The surface this binder covers is built around a helix of a winged helix-turn-helix transcriptional regulator from Enterobacteriaceae. Leucines and a phenylalanine form a greasy patch there, with arginines and a tyrosine alongside, and a nearby strand and loops extend the site.

The target sequence: MAEGAKILGDRWVLLILREAFYGVTRFETMQTHTHITRQTLTTRLKTMTEMGLLRKVPYREAGARERYEYVLTDKS

The starting minibinder, 74 residues long: QEEEEAEELLLEFMEQVEKLKRRFRRARRAGDDDAERLEKKLNRAKRILRIFRSFFSSSGESPELLRKIKKVLQ

Co-folded model of the target and the binder:
Amino acid sequence: MAEGAKILGDRWVLLILREAFYGVTRFETMQTHTHITRQTLTTRLKTMTEMGLLRKVPYREAGARERYEYVLTDKS
Amino acid sequence: QEEEEAEELLLEFMEQVEKLKRRFRRARRAGDDDAERLEKKLNRAKRILRIFRSFFSSSGESPELLRKIKKVLQ
Repeated sequence: MAEGAKILGDRWVLLILREAFYGVTRFETMQTHTHITRQTLTTRLKTMTEMGLLRKVPYREAGARERYEYVLTDKS
Repeated sequence: QEEEEAEELLLEFMEQVEKLKRRFRRARRAGDDDAERLEKKLNRAKRILRIFRSFFSSSGESPELLRKIKKVLQ
């Protein structure tokens, strides 16, 4: 409990949650806004998704490969 | 250090939630069509703030901070 709560309370998670509040859903946009390294952002988004704070939503623009957005869940 | 930065971000977010509460109340009183949009945004902001409260409550953070969060959620 304590260690899991500390990881989720770090500044990177807070920054990602703020981005999600403002409607930012795409990895590259989050990275540009927050300056979080690619590796850290990947790790945090994975953990937040596994814990149910975010969910991955597929999207596709014309002519592009399927990509994913991260959308804030309504959990709590 | 990282904990202080997280607390600072949280306090900054709480200030934005208070601003949003005031904007919503003004729009509602004026019968402004924007009131519904502001209410949805406020509810979303409160949801995020409750997530923050859960984090800090579980980690044994300052009772003063938790009290401030509770007040903003009202």

At the start, the binder's first helix lay along the target from R11 to Y22, while its second covered hydrophobic residues including the target's F21, L53 and L72. Every structure and change in binding described here was computed, not measured. Each design was built on the best one so far, called the reference, and compared with it.

## Design 1: E3→Y + Q16→R

In the binder's first helix, E3 had no lasting contact with the target, while Q16 hydrogen-bonded to target Y22. The predicted outcome of E3→Y + Q16→R was a loss of binding, and the pair was dropped. The complex could not be modelled reliably, so losing the Y22 bond is only a possible cause.

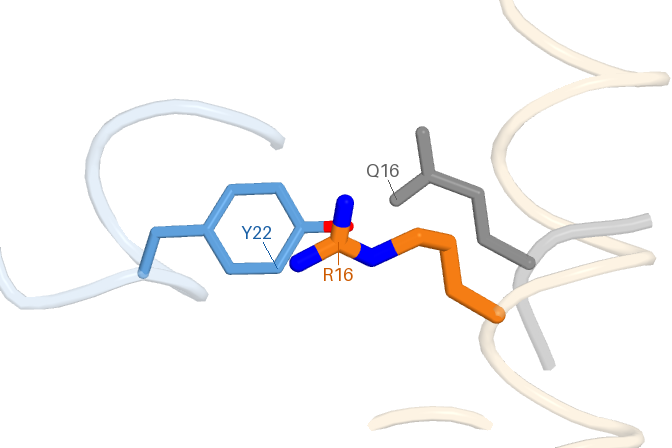
Q16→R beside target Y22, with the old side chain in gray, the new one in orange and the target in blue. Dashes in these pictures mark polar contacts in a single prediction; only those that persist from model to model count as bonds in the text.

## Design 2: E5→G + A6→I

Binder E5 formed a salt bridge with target R11, and A6 only grazed target R11 and L14. The E5→G + A6→I mutant was expected to bind about as well as the reference, which stayed in place. The binder shifted: G5 lost the bridge, I6 met target D10 and R11, and I48 reached target L17. The new packing may have offset the lost charge pair.

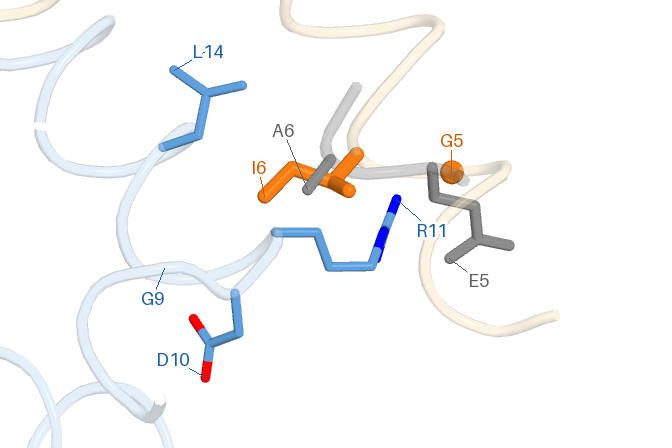
E5→G + A6→I with target G9, D10, R11 and L14.

## Design 3: E3→D + R44→F

R44, in the binder's second helix, rested against target F21 and hydrogen-bonded to the backbone of target A20; binder E3 had no regular partner. With E3→D + R44→F, the binder was predicted to hold the target less firmly, and neither replacement was kept. No dependable pose emerged. Phenylalanine cannot make arginine's hydrogen bond, but its effect was not isolated.

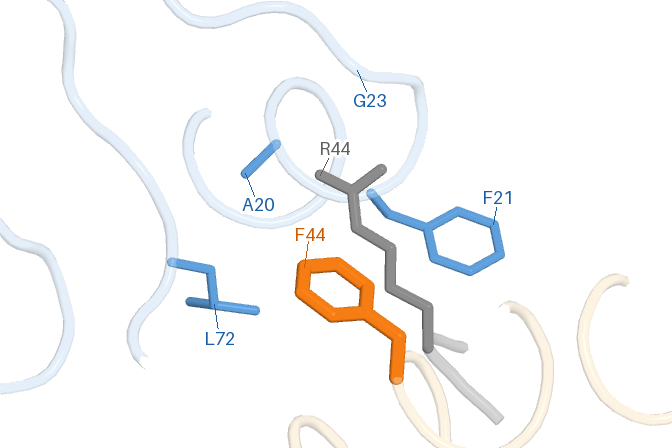
R44→F with target A20, F21, G23 and L72.

## Design 4: Q16→W + R44→L

These replacements changed the binder side chains that hydrogen-bonded to target Y22 and A20, respectively. Computed binding with Q16→W + R44→L worsened, leaving the reference unchanged. Trading two polar groups for largely hydrophobic ones may have been costly, though the binder's placement was too uncertain to tell.

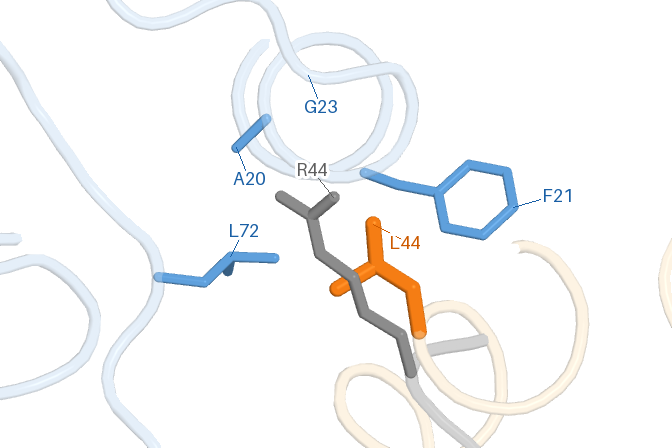
R44→L beside target A20, F21, G23 and L72.

## Design 5: A6→V + S57→E

Binder A6 sat just within reach of target R11 and L14, while S57, late in the second helix, made no consistent contact. The modelled result of A6→V + S57→E was a loss of binding, so both were discarded. Without a trustworthy structure, the contacts offer no explanation.

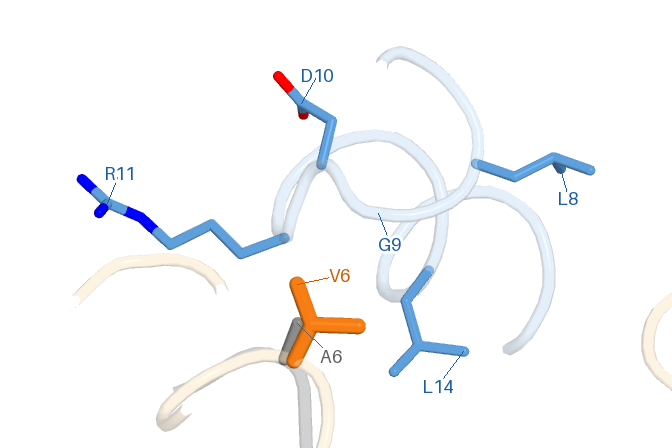
A6→V with target L8, G9, D10, R11 and L14.

## Design 6: R44→K

This replacement kept the positive charge at the binder position touching target A20 and F21. The R44→K mutant was predicted to bind much as the reference did, and was not adopted. Lysine lost the backbone hydrogen bond and only brushed target F21 and D74, which suggests that arginine's particular contacts were dispensable.

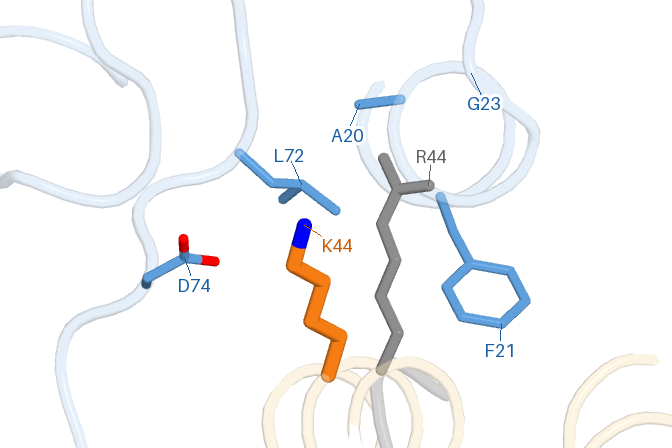
R44→K among target A20, F21, L72 and D74.

## Design 7: N43→R + R44→Q

Binder N43 had no stable partner, while its neighbour R44 still engaged target A20 and F21. With N43→R + R44→Q, the binder held the target more firmly in the prediction, and this became the reference.

Q44 stayed against target F21, and R43 found no lasting contact. The binder moved, letting K41 hydrogen-bond to the backbone of target F21 and I51 meet target L17. Meanwhile, binder L9 drew away from target R11 and L14, and R47 stopped packing against target D74. The gain may reflect this new seating, and neither replacement can take sole credit.

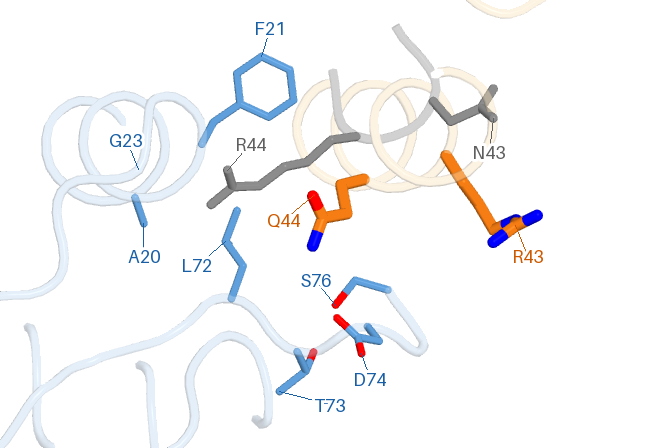
N43→R + R44→Q with target A20, F21, L72 and D74.

## Design 8: L9→F + F13→E

On the binder's first helix, L9 touched target L15 and F13 lay against target F21. Predicted binding with L9→F + F13→E worsened sharply, and the design was set aside. No reliable arrangement was found. A carboxylate is probably a poor substitute for an aromatic ring beside F21, though extra bulk at position 9 could also have hurt.

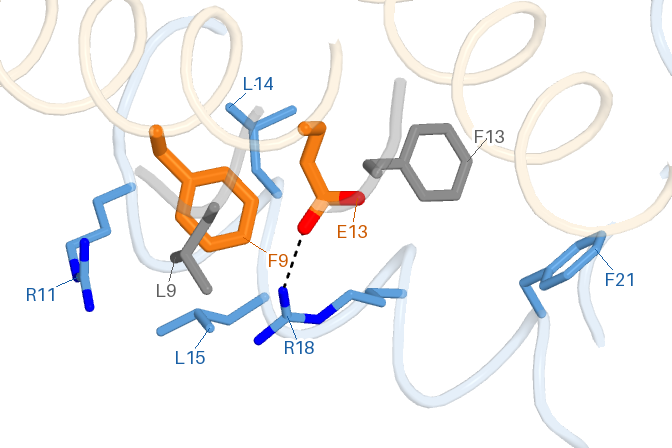
L9→F + F13→E with target R11, L14, L15, R18 and F21.

## Design 9: Q16→Y

In the current reference, binder Q16 made only glancing contact with target Y22. The computed outcome of Q16→Y was a large loss of binding, so glutamine stayed. The pose was too uncertain to interpret, but this lone replacement showed that a lightly engaged position can matter. Together with the arginine and tryptophan designs, it hints that larger side chains fit poorly here.

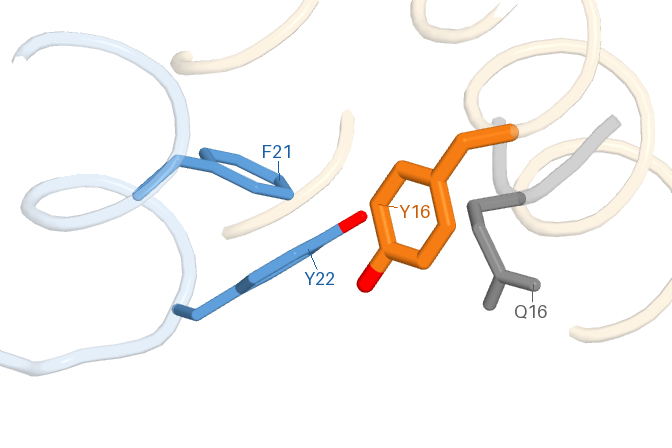
Q16→Y beside target F21 and Y22.

## Design 10: I51→F + F52→L

In the binder's second helix, I51 contacted target L17 and F52 contacted target L14. The I51→F + F52→L mutant was expected to bind less avidly than the reference and was not kept. L52 still met L14, but F51 lay against target M51 and L53, and the binder shifted, gaining a salt bridge from E2 to target R11. The ring may have been too bulky for isoleucine's place beside L17.

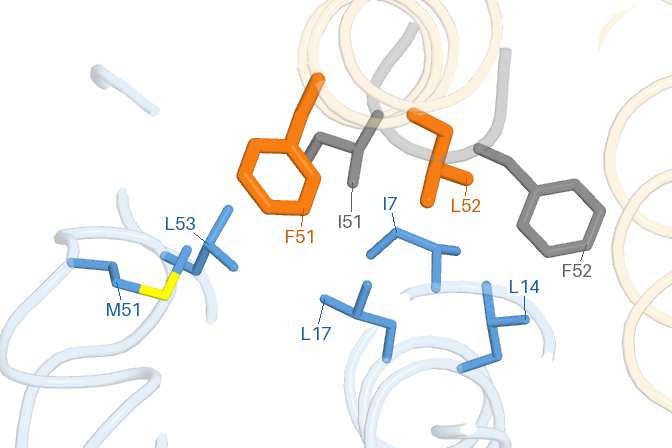
I51→F + F52→L with target L14, L17, M51 and L53.

## Design 11: F55→L

Binder F55 leaned on D10 in a target loop. With F55→L, the modelled binder held the target less firmly, so phenylalanine was retained. Leucine merely skimmed target D10, V13 and L14, suggesting that this spot needs the reach and broad face of a ring.

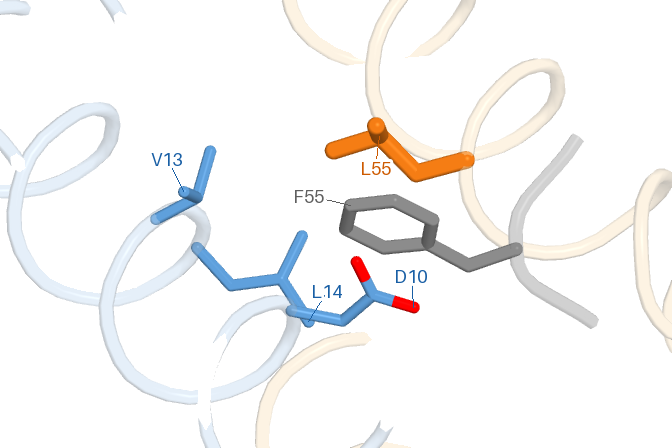
F55→L beside target D10, V13 and L14.

## Design 12: A6→L

The methyl group of binder A6 scarcely reached target L14. Predicted binding with A6→L improved, making this the new reference. L6 settled against target D10, R11 and L14. Binder L10, F13 and F52 also gained contacts with target L14, R18 and G9, respectively, while I51 lost target L17.

Leucine probably filled space that alanine left empty. Isoleucine and valine had brought no gain here, perhaps because they branch closer to the backbone, but both came with a second replacement and on an earlier reference.

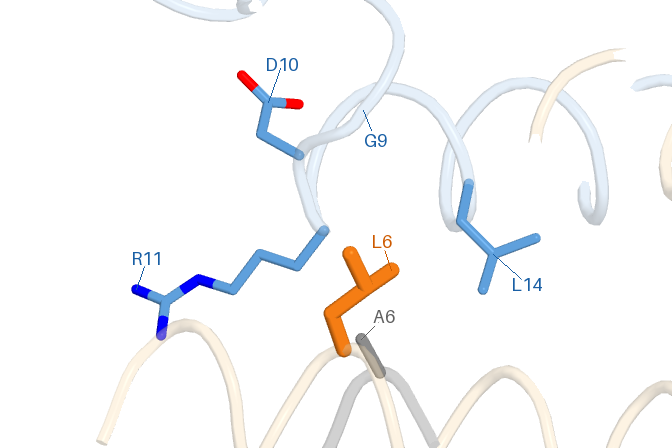
A6→L with target G9, D10, R11 and L14.

## Design 13: I51→F + F52→L

This pair returned in a binder carrying L6, where I51 touched target L53 and F52 touched target G9 and L14. The predicted result was a large loss of binding, and the reference stood. F51 again met target M51 and L53, while L52 hardly reached L14. Binder I48 gained target L72, but F13 lost target R18. Moving the ring from position 52 to 51 seems to have suited neither reference.

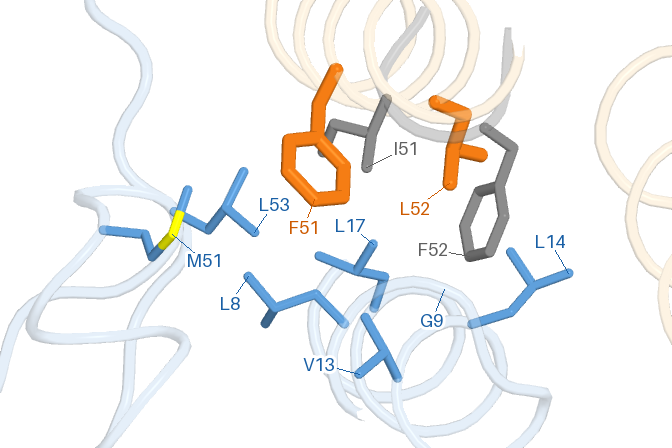
I51→F + F52→L among target G9, L14, L17, M51 and L53.

## Design 14: E5→Q + F52→W

Binder E5 still paired with target R11, and F52 covered target G9 and L14. The E5→Q + F52→W mutant was expected to bind about as avidly as the reference and was not carried forward. Q5 let go of R11, while W52 stayed on L14. The second helix gained contacts with target L14 and L17 as the first lost them with L14, L15 and R18, possibly an even trade.

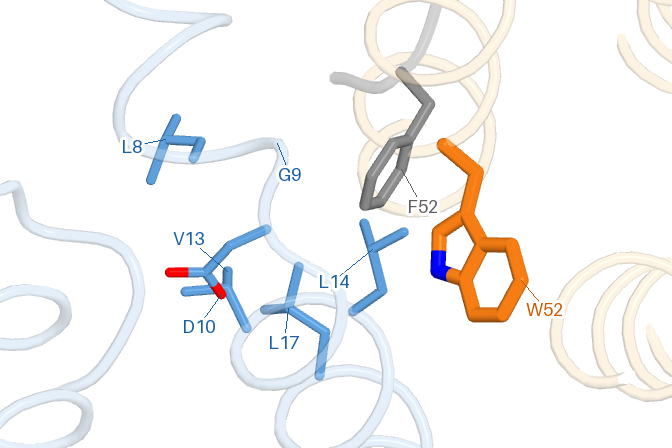
F52→W with target G9, D10, L14 and L17.

## Design 15: L9→V + Q16→F

Binder L9 sat against target L15, with Q16 at the fringe of target Y22. With L9→V + Q16→F, the binder was predicted to hold the target far less firmly, and both were dropped.

Yet V9 touched target L15 and R18, F16 met target F21 and Y22, and the second helix added contacts. The cost may have lain along the first helix, where E5, L10 and F13 lost packing against target R11, L14 and R18. That would fit the earlier trouble with large residues at binder position 16.

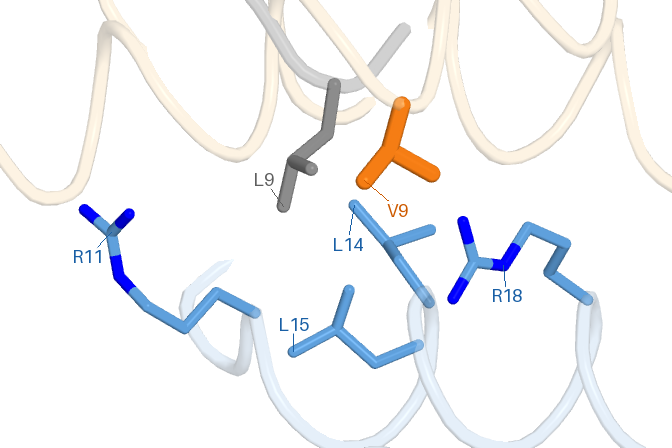
L9→V with target R11, L14, L15 and R18.

## Design 16: L20→M + F55→M

Binder L20 lightly touched target F21, and F55 now rested on target A5 and G9. Computed binding with L20→M + F55→M worsened, so the reference remained. M20 engaged F21 more fully, and M55 met target L8 and G9. Binder L9 gained target L14, while E5 lost packing against target R11. As in design 11, removing the ring at 55 is a plausible cause, though it was not isolated here.

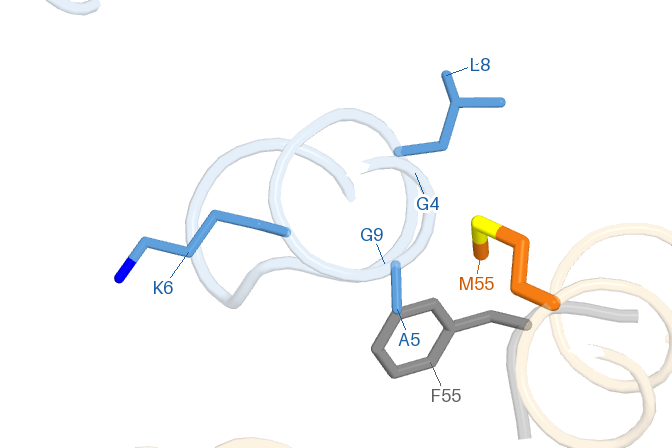
F55→M beside target A5, L8 and G9.

## Design 17: R47→M + F52→S

Binder R47 hydrogen-bonded to the backbone of target G52, T73 and K75 and to the T73 side chain, and lay along K75. Binder F52 contacted target G9 and L14. The predicted outcome of R47→M + F52→S was a gain in binding, and the pair entered the reference.

M47 nestled against target L53 and L72, while S52 only grazed L14. In the shifted pose, binder R43 formed a salt bridge with target D74, and Q44 hydrogen-bonded to the backbone of target L72. Binder E5 and L9 lost target R11 and L15, respectively. Flexible, nonpolar methionine suits a pair of leucines, and the small serine may have allowed the move, but their contributions cannot be separated.

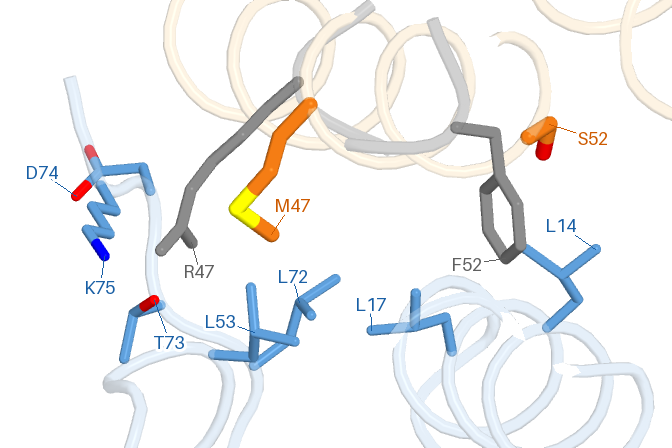
R47→M + F52→S with target L14, L53, L72, T73, D74 and K75.

## Design 18: I51→V + S59→K

Binder I51 now touched target L14, L17 and L53, whereas S59 had no settled contact. The I51→V + S59→K mutant was expected to bind about as the reference did, and was not adopted. V51 kept L14 and L17 but lost L53, and K59 found no partner. A slightly smaller branched side chain seems to have been enough at 51.

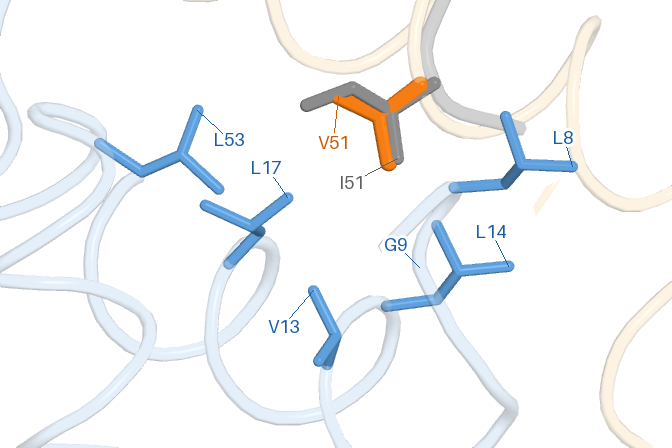
I51→V with target L14, L17 and L53.

## What this target wants from a binder

The best design overall was design 17, carrying A6→L + N43→R + R44→Q + R47→M + F52→S. It was predicted to bind far better than the starting binder, with a confidently modelled interface.

Its sequence: QEEEELEELLLEFMEQVEKLKRRFRRARRAGDDDAERLEKKLRQAKMILRISRSFFSSSGESPELLRKIKKVLQ

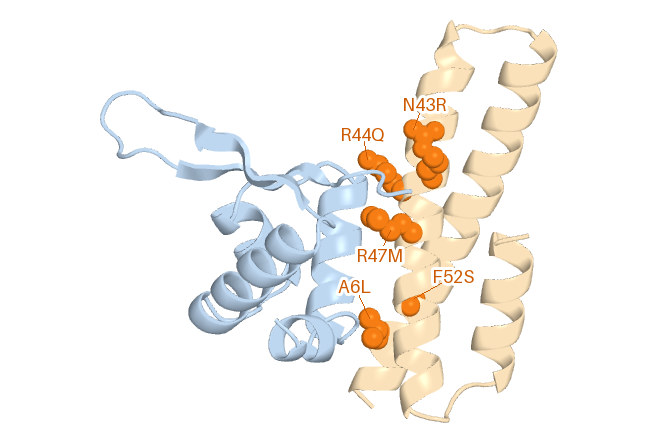
The final complex, with the target in pale blue, the binder in pale orange and the side chains that differ from the start as orange spheres.

The predictions favor a hydrophobic face spread across two binder helices. On the first, leucine at 6 covers target R11, L14 and L15, L9 meets target R18, and F13 lies against target F21. On the second, A45 and I48 also meet F21, and isoleucine or valine at 51 fits target L14 and L17. Methionine at 47, introduced together with serine at 52, reaches target L53 and L72, while phenylalanine at 55 covers target G9, D10 and L14.

Beside that face, the favored design places polar side chains: K41 and Q44 bond to the target's backbone, and R43 pairs with target D74. The binder's original E5 salt bridge and its ring at 52 appear dispensable.

The predictions argue against enlarging binder Q16 or giving up the ring at 55, each supported by a single replacement. On the less direct evidence of pairs, they also disfavor a negative charge at 13, a ring at 51, a hydrophobic residue at 44 and changes to the leucine at 9.